# A nanobody against a cyclophilin-like domain, swap by swap

The starting design is a nanobody (VHH) that sits against loops and strands of a cyclophilin-like domain-containing protein, using all three CDRs and a little of its framework.

Target: METLNPPKLRISMGAQVLTATLYDNAAARDFAALLPLTLSLQDYAGTEKISDLPARLSTQGAPTGHTPAAGDLAYYAPWGNLALFYRPFRHSAGLVVLGKLEGDVEVFRAAGPVMVKLELLP

Starting design: EVQLVESGGRLVRTGGSLRLSCAASGLTSSDMYMSWFRQAPGKEREVVANIKWDSGKIWHADFVKGRFTISRDNAKNTVYLQMNSLKPEDTAVYYCARTLRGSIIPYDHWGQGTQVTVSS

A model of the two together, with the target as the first chain:
């Protein structure tokens, strides 16, 4: 049975919930295979929340870099971390976009670490 | 203050080998990454390789995989880039850079660069 719907995931942060839709690329598929995850996201660069992932993702076929926009869900290959962007940032070599956050990404601007649970939606 | 000094860049022929060094001083934490970048004239800077200082875990960009190897000597606070099977496309200024985990400024220290030129 072939599905036409792109994979979606739920991101839970206490009572707040966002969703994200994953792109059809190798890194995004490897990321989905790691779910569910509970991560402690930490501030970085004033533009994103980050956490190490438990495994590296394949970047086969990915562009050499990406210029992030608010709402991007991405993977930084040199460090092996997930990044959730709530603001734009300059072009970053080694950054691979996994998908797009849906909803109010401003919830991630709050200072300090935040615990999130990420899980695939059926 | 962290200071990074690259050395070893020179002219080599296609197919040749070269080893770059990055001597670091002022390091006060092992919770960091050391990276090699390169930039050719008129092109965007590219990340070539990096090493996580505390664990020694390495990463290489696909365009250099199998040809370049990053390594370190903790006793000398030095990072190396062994470059084999060099191609004219590898011609660039090579930079050593550091990022501290938890820093709000990615890659907060850079060396001055060392020129590598690969002739056909």
């Amino acid at each position: 049975m072939e599905t036409l719907n792109p994979p979606k995931l739920r991101i839970s942060m206490g009572a707040q919930v966002l969703t994200a839709t994953l792109y059809d690329n190798a890194a995004a598929r490897d990321f989905a295979a790691l779910l569910p995850l509970t991560l402690s996201l930490q501030d970085y660069a004033g533009t994103e929340k980050i956490s190490d992932l438990p495994a590296r993702l394949s970047t086969q076929g990915a562009p050499t870099g990406h210029t992030p926009a608010a709402g991007d869900l991405a993977y930084y290959a040199p460090w092996g971390n997930l990044a959730l962007f709530y603001r734009p940032f300059r072009h970053s070599a080694g950054l691979v976009v996994l998908g797009k956050l849906e909803g109010d990404v401003e919830v991630f601007r709050a200072a300090g670490p935040v615990m999130v649970k990420l899980e695939l939606l059926p | 203050e962290v200071q990074l000094v690259e050395s070893g860049g020179r002219l080599v022929r296609t197919g040749g080998s070269l080893r770059l060094s990055c001597a670091a001083s002022g390091l006060t934490s092992s919770d960091m990454y050391m990276s090699w970048f390169r930039q050719a004239p008129g092109k965007e800077r590219e990340v070539v390789a990096n090493i996580k200082w505390d664990s020694g875990k390495i990463w290489h960009a696909d365009f250099v995989k199998g040809r370049f190897t990053i390594s370190r000597d903790n006793a000398k606070n030095t990072v190396y880039l062994q470059m084999n099977s060099l191609k004219p496309e590898d011609t660039a200024v090579y930079y050593c850079a550091r990022t501290l985990r938890g820093s709000i400024i990615p890659y907060d220290h850079w060396g001055q660069g060392t020129q590598v030129t690969v002739s056909s």

Residues are numbered sequentially along each chain, not by an antibody scheme. Nothing here has been assayed, and all structures and effects on binding are a model's predictions.

Binder Tyr33, Thr99 and Tyr107 gather around target Trp79. Tyr33 hydrogen-bonds to its backbone, and Tyr107 bonds to both Trp79 and target Tyr76. Next door, binder Asn50 and Trp59 meet target Pro78. Binder Arg101 forms a salt bridge with target Asp52, while binder Pro106 rests on target Tyr44 and Ala45, and framework Val47 on target Ala93.

Each design is compared with the baseline, the best design up to that point.

## P106Y

Binder Pro106, in CDR3, lies against target Tyr44 and Ala45. Adding P106Y to the binder should make binding little different, so the baseline stands. The pose shifts, and the tyrosine only grazes target Arg90, apparently finding no snug place for its ring.

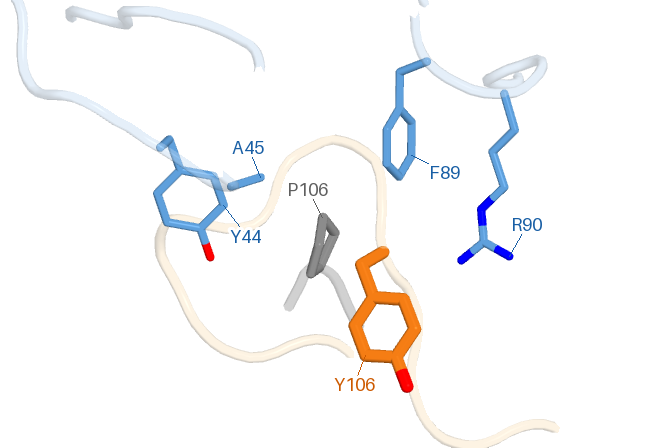
P106Y, with the old side chain in gray, the new one in orange, and target Tyr44, Ala45, Phe89 and Arg90 in blue. In every panel, a dashed line is a polar contact in that particular model; the text goes by what most predictions agree on, which may be fewer bonds.

## T99V

Binder Thr99, in CDR3, leans on target Trp79. According to the structural model, T99V decreases binding to the target, and the swap is dropped. The variant cannot be placed reliably. Valine keeps threonine's branched shape without its hydroxyl, which suggests that a more hydrophobic group of the same size is no help here.

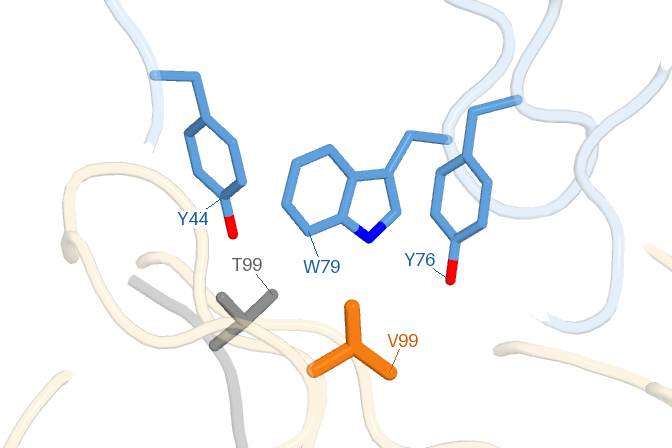
T99V beside target Tyr44, Tyr76 and Trp79.

## S103W

Binder Ser103, in CDR3, only brushes target Tyr44. The S103W variant's predicted grip on the target is looser than before, so serine stays. No dependable pose emerges, though a bulky indole may be hard to fit into this stretch of loop.

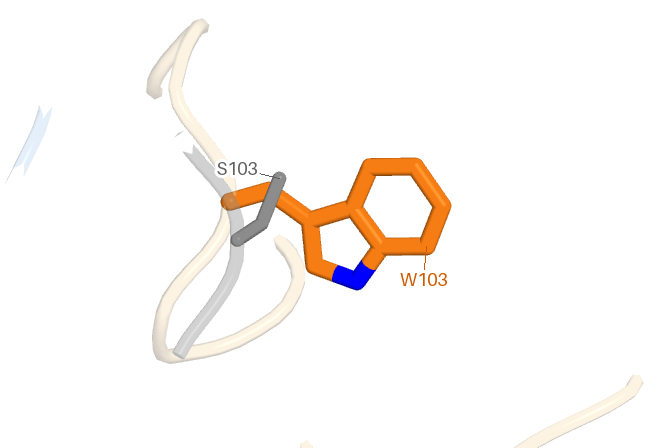
S103W, with no target residue near enough to be drawn.

## Y33I

Binder Tyr33, in CDR1, presses against target Trp79 and hydrogen-bonds to its backbone. Y33I is expected to weaken binding and is set aside. The binder's placement becomes uncertain. Isoleucine is hydrophobic, but it probably cannot replace the reach and flat face of a tyrosine beside tryptophan.

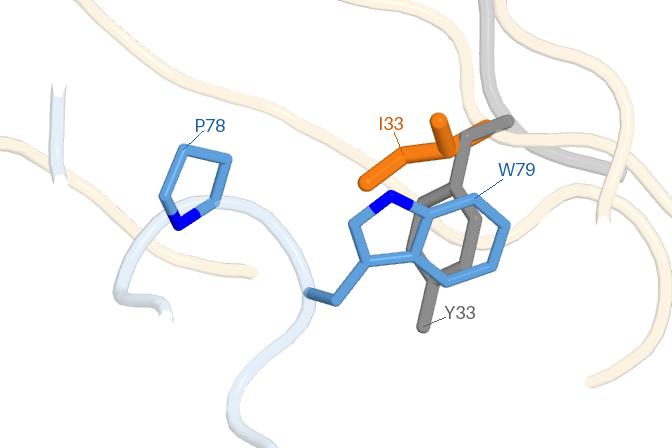
Y33I beside target Pro78 and Trp79.

## T99G

This swap removes the side chain of binder Thr99, which rests on target Trp79. Taken on its own, T99G appears to favor binding strongly in the model, and it becomes the baseline.

Glycine hardly touches Trp79, and the binder settles into a shifted pose. In its framework, Phe37 now meets target Ala93, Glu44 hydrogen-bonds to target Thr64, and Glu46 lies against that same threonine. Binder Pro106 comes off target Tyr44, and binder Tyr107 loses its bond to target Tyr76. Read alongside T99V, this suggests that a branched side chain at 99 obstructs a better overall fit, although glycine's backbone freedom may also count.

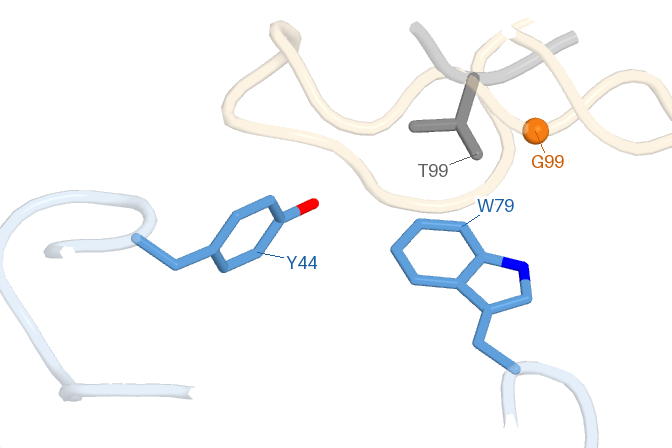
T99G beside target Tyr44 and Trp79.

## L100N

Binder Leu100, in CDR3, makes only glancing contact with target Tyr44 and Trp79. Adding L100N should make predicted binding tighter, and it joins T99G in the baseline. Asparagine touches those residues just as lightly, but binder Pro106 returns to Tyr44. The benefit is probably indirect, with a smaller, polar residue helping the loop sit well.

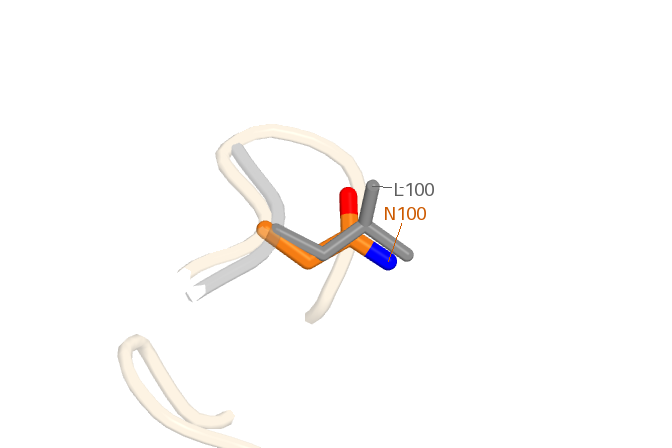
L100N, with no target residue within drawing distance.

## Y33M

In this baseline, binder Tyr33 still lies against target Trp79. According to the structural model, Y33M sharply decreases binding, so tyrosine is retained.

Methionine reaches target Pro78 as well as Trp79, and binder Tyr107 also picks up Pro78. However, binder Phe37, Trp59 and Arg101 lose their contacts with target Ala93, Pro78 and Ile50, respectively. The rigid ring may brace the wider interface in a way that a flexible chain cannot.

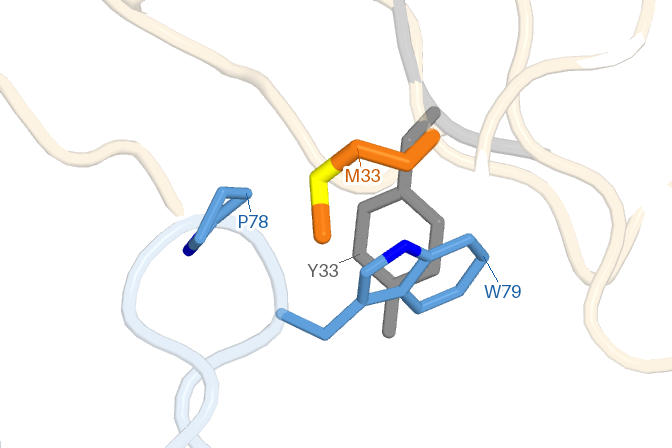
Y33M beside target Pro78 and Trp79.

## R101I

Binder Arg101, in CDR3, runs along target Ile50 and Trp79 and pairs with the charge of target Asp52. The R101I variant's modelled grip is far looser than before, and the baseline is unchanged. Isoleucine merely skims target Tyr44. It cannot form the salt bridge and seems too short to take over arginine's nonpolar contacts.

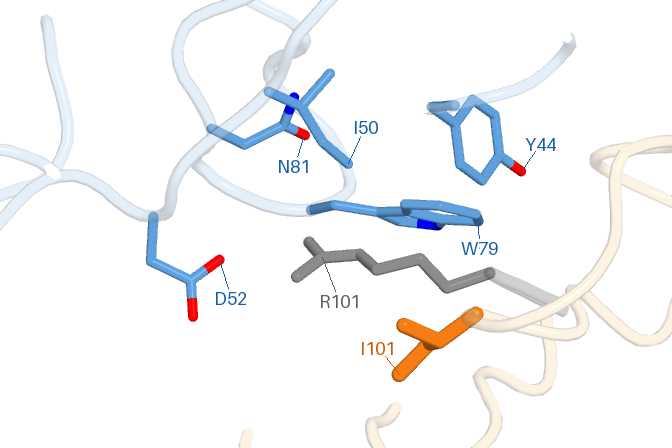
R101I among target Tyr44, Ile50, Asp52, Trp79 and Asn81.

## R101G

This design removes the side chain with which binder Arg101 reaches target Ile50, Asp52 and Trp79. R101G is expected to weaken binding greatly and is not kept.

Glycine has only a faint contact with target Tyr44. Binder Tyr107 regains its bond to target Tyr76, but binder Ser103 loses a backbone hydrogen bond to Tyr44, and binder Pro106 leaves Trp79. Extra flexibility apparently cannot make up for arginine's length and charge.

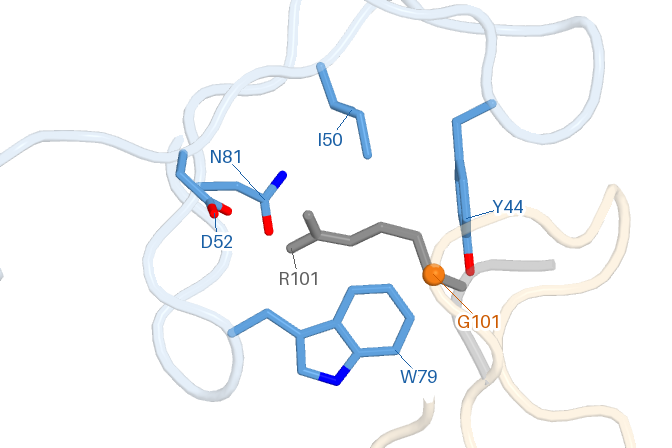
R101G among target Tyr44, Ile50, Asp52, Trp79 and Asn81.

## W59T

Binder Trp59, in CDR2, spans target Arg56, Ala77 and Pro78. Taken on its own, W59T appears to disfavor predicted binding heavily, so tryptophan stays. Threonine keeps only Arg56. Binder Tyr107 gains contact with Pro78, while binder Phe37 parts from target Ala93. The broad indole likely bridges target loops that a small side chain cannot cover together.

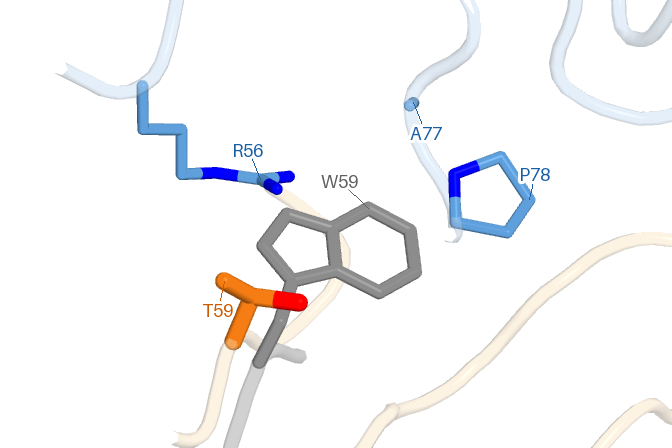
W59T beside target Arg56, Ala77 and Pro78.

## R101S

Here a small polar residue replaces binder Arg101, the partner of target Ile50, Asp52 and Trp79. Adding R101S should make computed binding much weaker, and arginine remains. There is no trustworthy pose to inspect. As with isoleucine and glycine, the likely cause is the loss of a long, positive side chain facing Asp52.

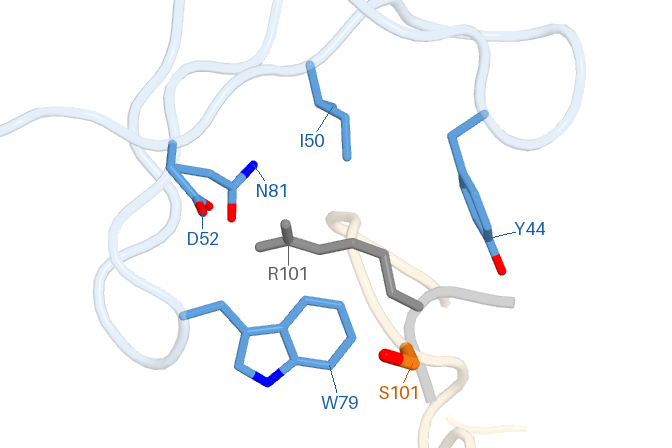
R101S among target Tyr44, Ile50, Asp52, Trp79 and Asn81.

## Y33S

This swap keeps a hydroxyl at binder position 33 but removes the ring that rests on target Trp79. According to the structural model, Y33S decreases binding, and it is left out.

Serine scarcely reaches Trp79. Binder Lys52 now lies against that tryptophan and hydrogen-bonds to its backbone, while binder Ile104 loses target Ala45. The lysine may partly compensate, which could be why the penalty is milder than for methionine.

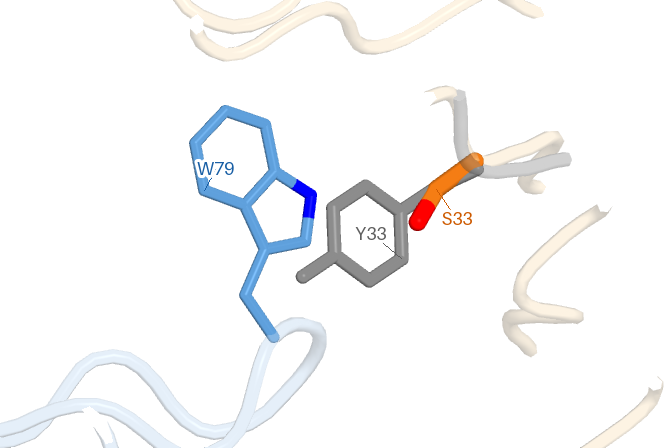
Y33S beside target Trp79.

## N100P

Binder Asn100 is only lightly in touch with target Tyr44 and Trp79. The N100P variant's predicted grip is much looser than before, so asparagine is kept. The model reaches no firm placement. Proline restricts the backbone and removes its amide hydrogen, which may distort CDR3 right beside binder Arg101.

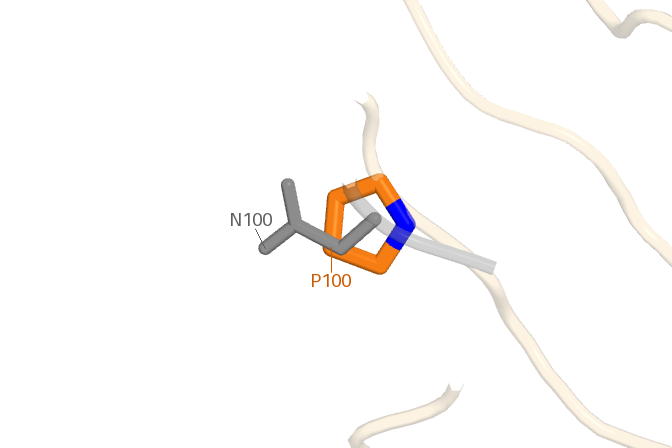
N100P, with no target residue close enough to show.

## P106Y on T99G+L100N

In the current baseline, binder Pro106 sits against target Tyr44, Trp79 and Phe89. P106Y is expected to improve binding, and the baseline becomes T99G+L100N+P106Y.

Tyrosine keeps those neighbors and adds target Glu48, Tyr76 and Ser92. It hydrogen-bonds to Glu48 and, through its backbone, to Tyr44. Binder Arg101 also gains a hydrogen bond to target Asn81, and the backbone of binder Ile105 gains one to Tyr44.

A ring tipped with a hydroxyl suits an aromatic pocket that contains an acid. Since the same swap is roughly neutral in the starting design, the pose reached with T99G+L100N probably brings that pocket within reach.

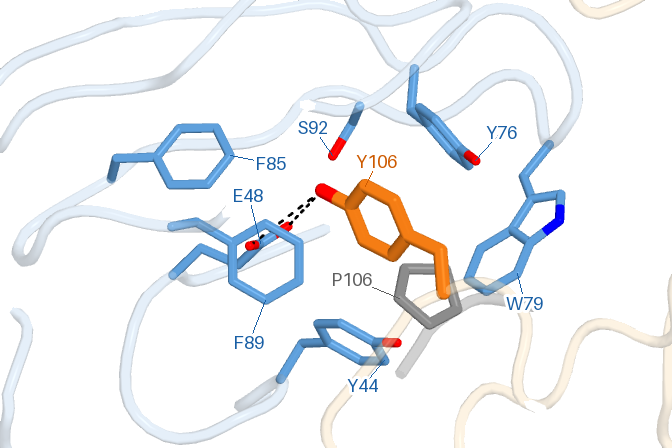
P106Y among target Tyr44, Glu48, Tyr76, Trp79, Phe85, Phe89 and Ser92.

## Y106G

Binder Tyr106 nestles among the target's aromatic residues and bonds to target Glu48. Taken on its own, Y106G appears to disfavor binding strongly in the model, so tyrosine stays.

Glycine just grazes target Tyr44 and Arg90. Binder Val47 gains contact with target Ala93, and the backbone of binder Ile105 bonds to Arg90, but binder Arg101 leaves target Ile50 and binder Ser103 loses its bond to Tyr44. Emptying the pocket likely costs far more than the new contacts return.

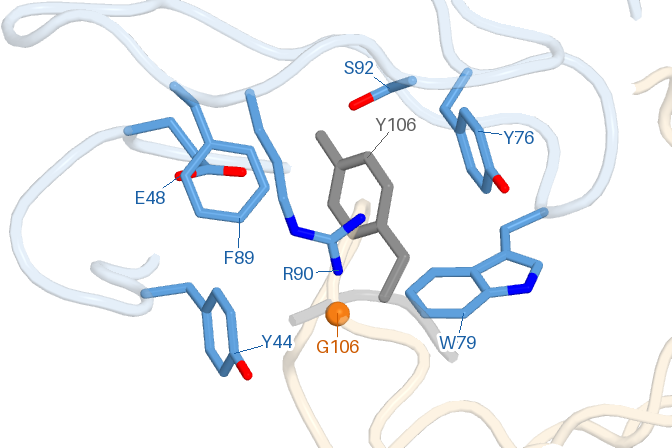
Y106G among target Tyr44, Glu48, Tyr76, Trp79, Phe89, Arg90 and Ser92.

## I58E

Binder Ile58, in CDR2, has only marginal contact with target Arg56. Adding I58E should leave predicted binding about the same, and the swap is not carried forward. Glutamate's contact is equally slight, with no salt bridge despite the opposite charges. The position seems too peripheral for that pairing to matter.

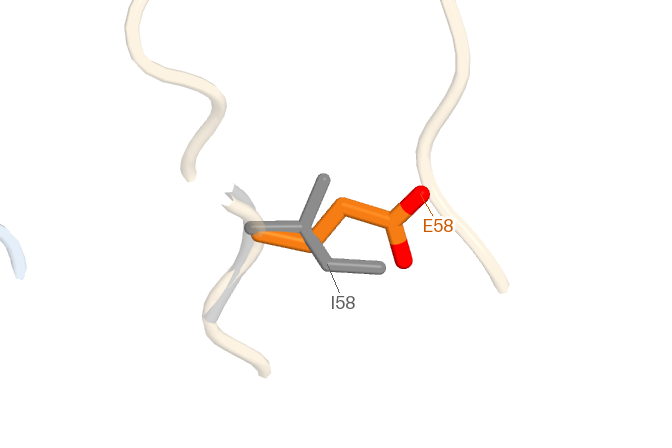
I58E, with no target residue near enough to appear.

## N50L

Binder Asn50, in CDR2, rests on target Pro78 and hydrogen-bonds to its backbone. According to the structural model, N50L greatly decreases binding, so the baseline holds. The variant has no well-defined pose. Leucine is of broadly similar size, but its side chain cannot donate a hydrogen bond and may leave the proline's carbonyl covered without a partner.

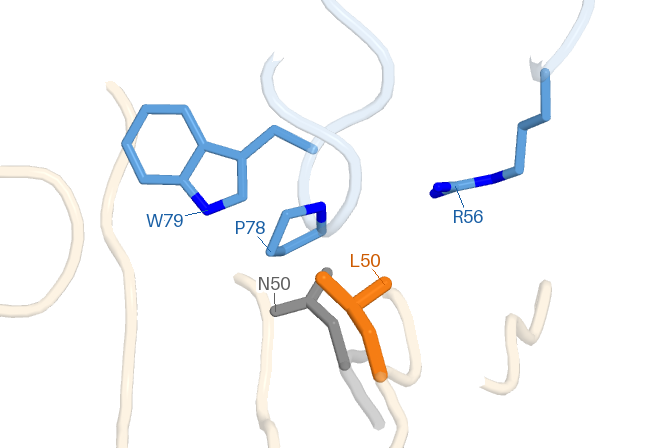
N50L beside target Arg56, Pro78 and Trp79.

## What this target wants from a binder

The highest-ranked design is T99G+L100N+P106Y. It is predicted to bind far better than the start, and its interface is modelled with confidence.

Final design: EVQLVESGGRLVRTGGSLRLSCAASGLTSSDMYMSWFRQAPGKEREVVANIKWDSGKIWHADFVKGRFTISRDNAKNTVYLQMNSLKPEDTAVYYCARGNRGSIIYYDHWGQGTQVTVSS

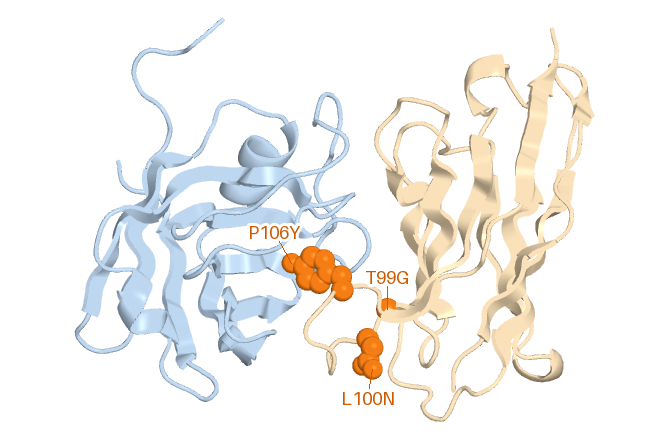
The final complex, with the target in pale blue, the binder in pale orange and the side chains changed by T99G+L100N+P106Y as orange spheres.

The predictions favor a binder that surrounds target Pro78 and Trp79 with aromatic residues, here Tyr33, Trp59 and Tyr107, and offers the Pro78 backbone a small hydrogen-bond donor, Asn50. In CDR3 they favor the long, positive Arg101 opposite target Asp52, and Tyr106 in the aromatic pocket by target Glu48. That tyrosine helps only in the design carrying Gly99 and Asn100, which hardly touch the target and seem instead to set the pose.

The CDR3 backbone bonds to target Tyr44, and the framework meets target Gln60, Thr64, Pro78 and Ala93. These contacts look worth preserving, although no swap directly tests the framework residues or binder Tyr107.

The predictions disfavor branched side chains at binder position 99, proline at 100, tryptophan at 103 and leucine at 50. They also weigh against giving up the rings at 33, 59 and 106, or placing a shorter, uncharged residue at 101.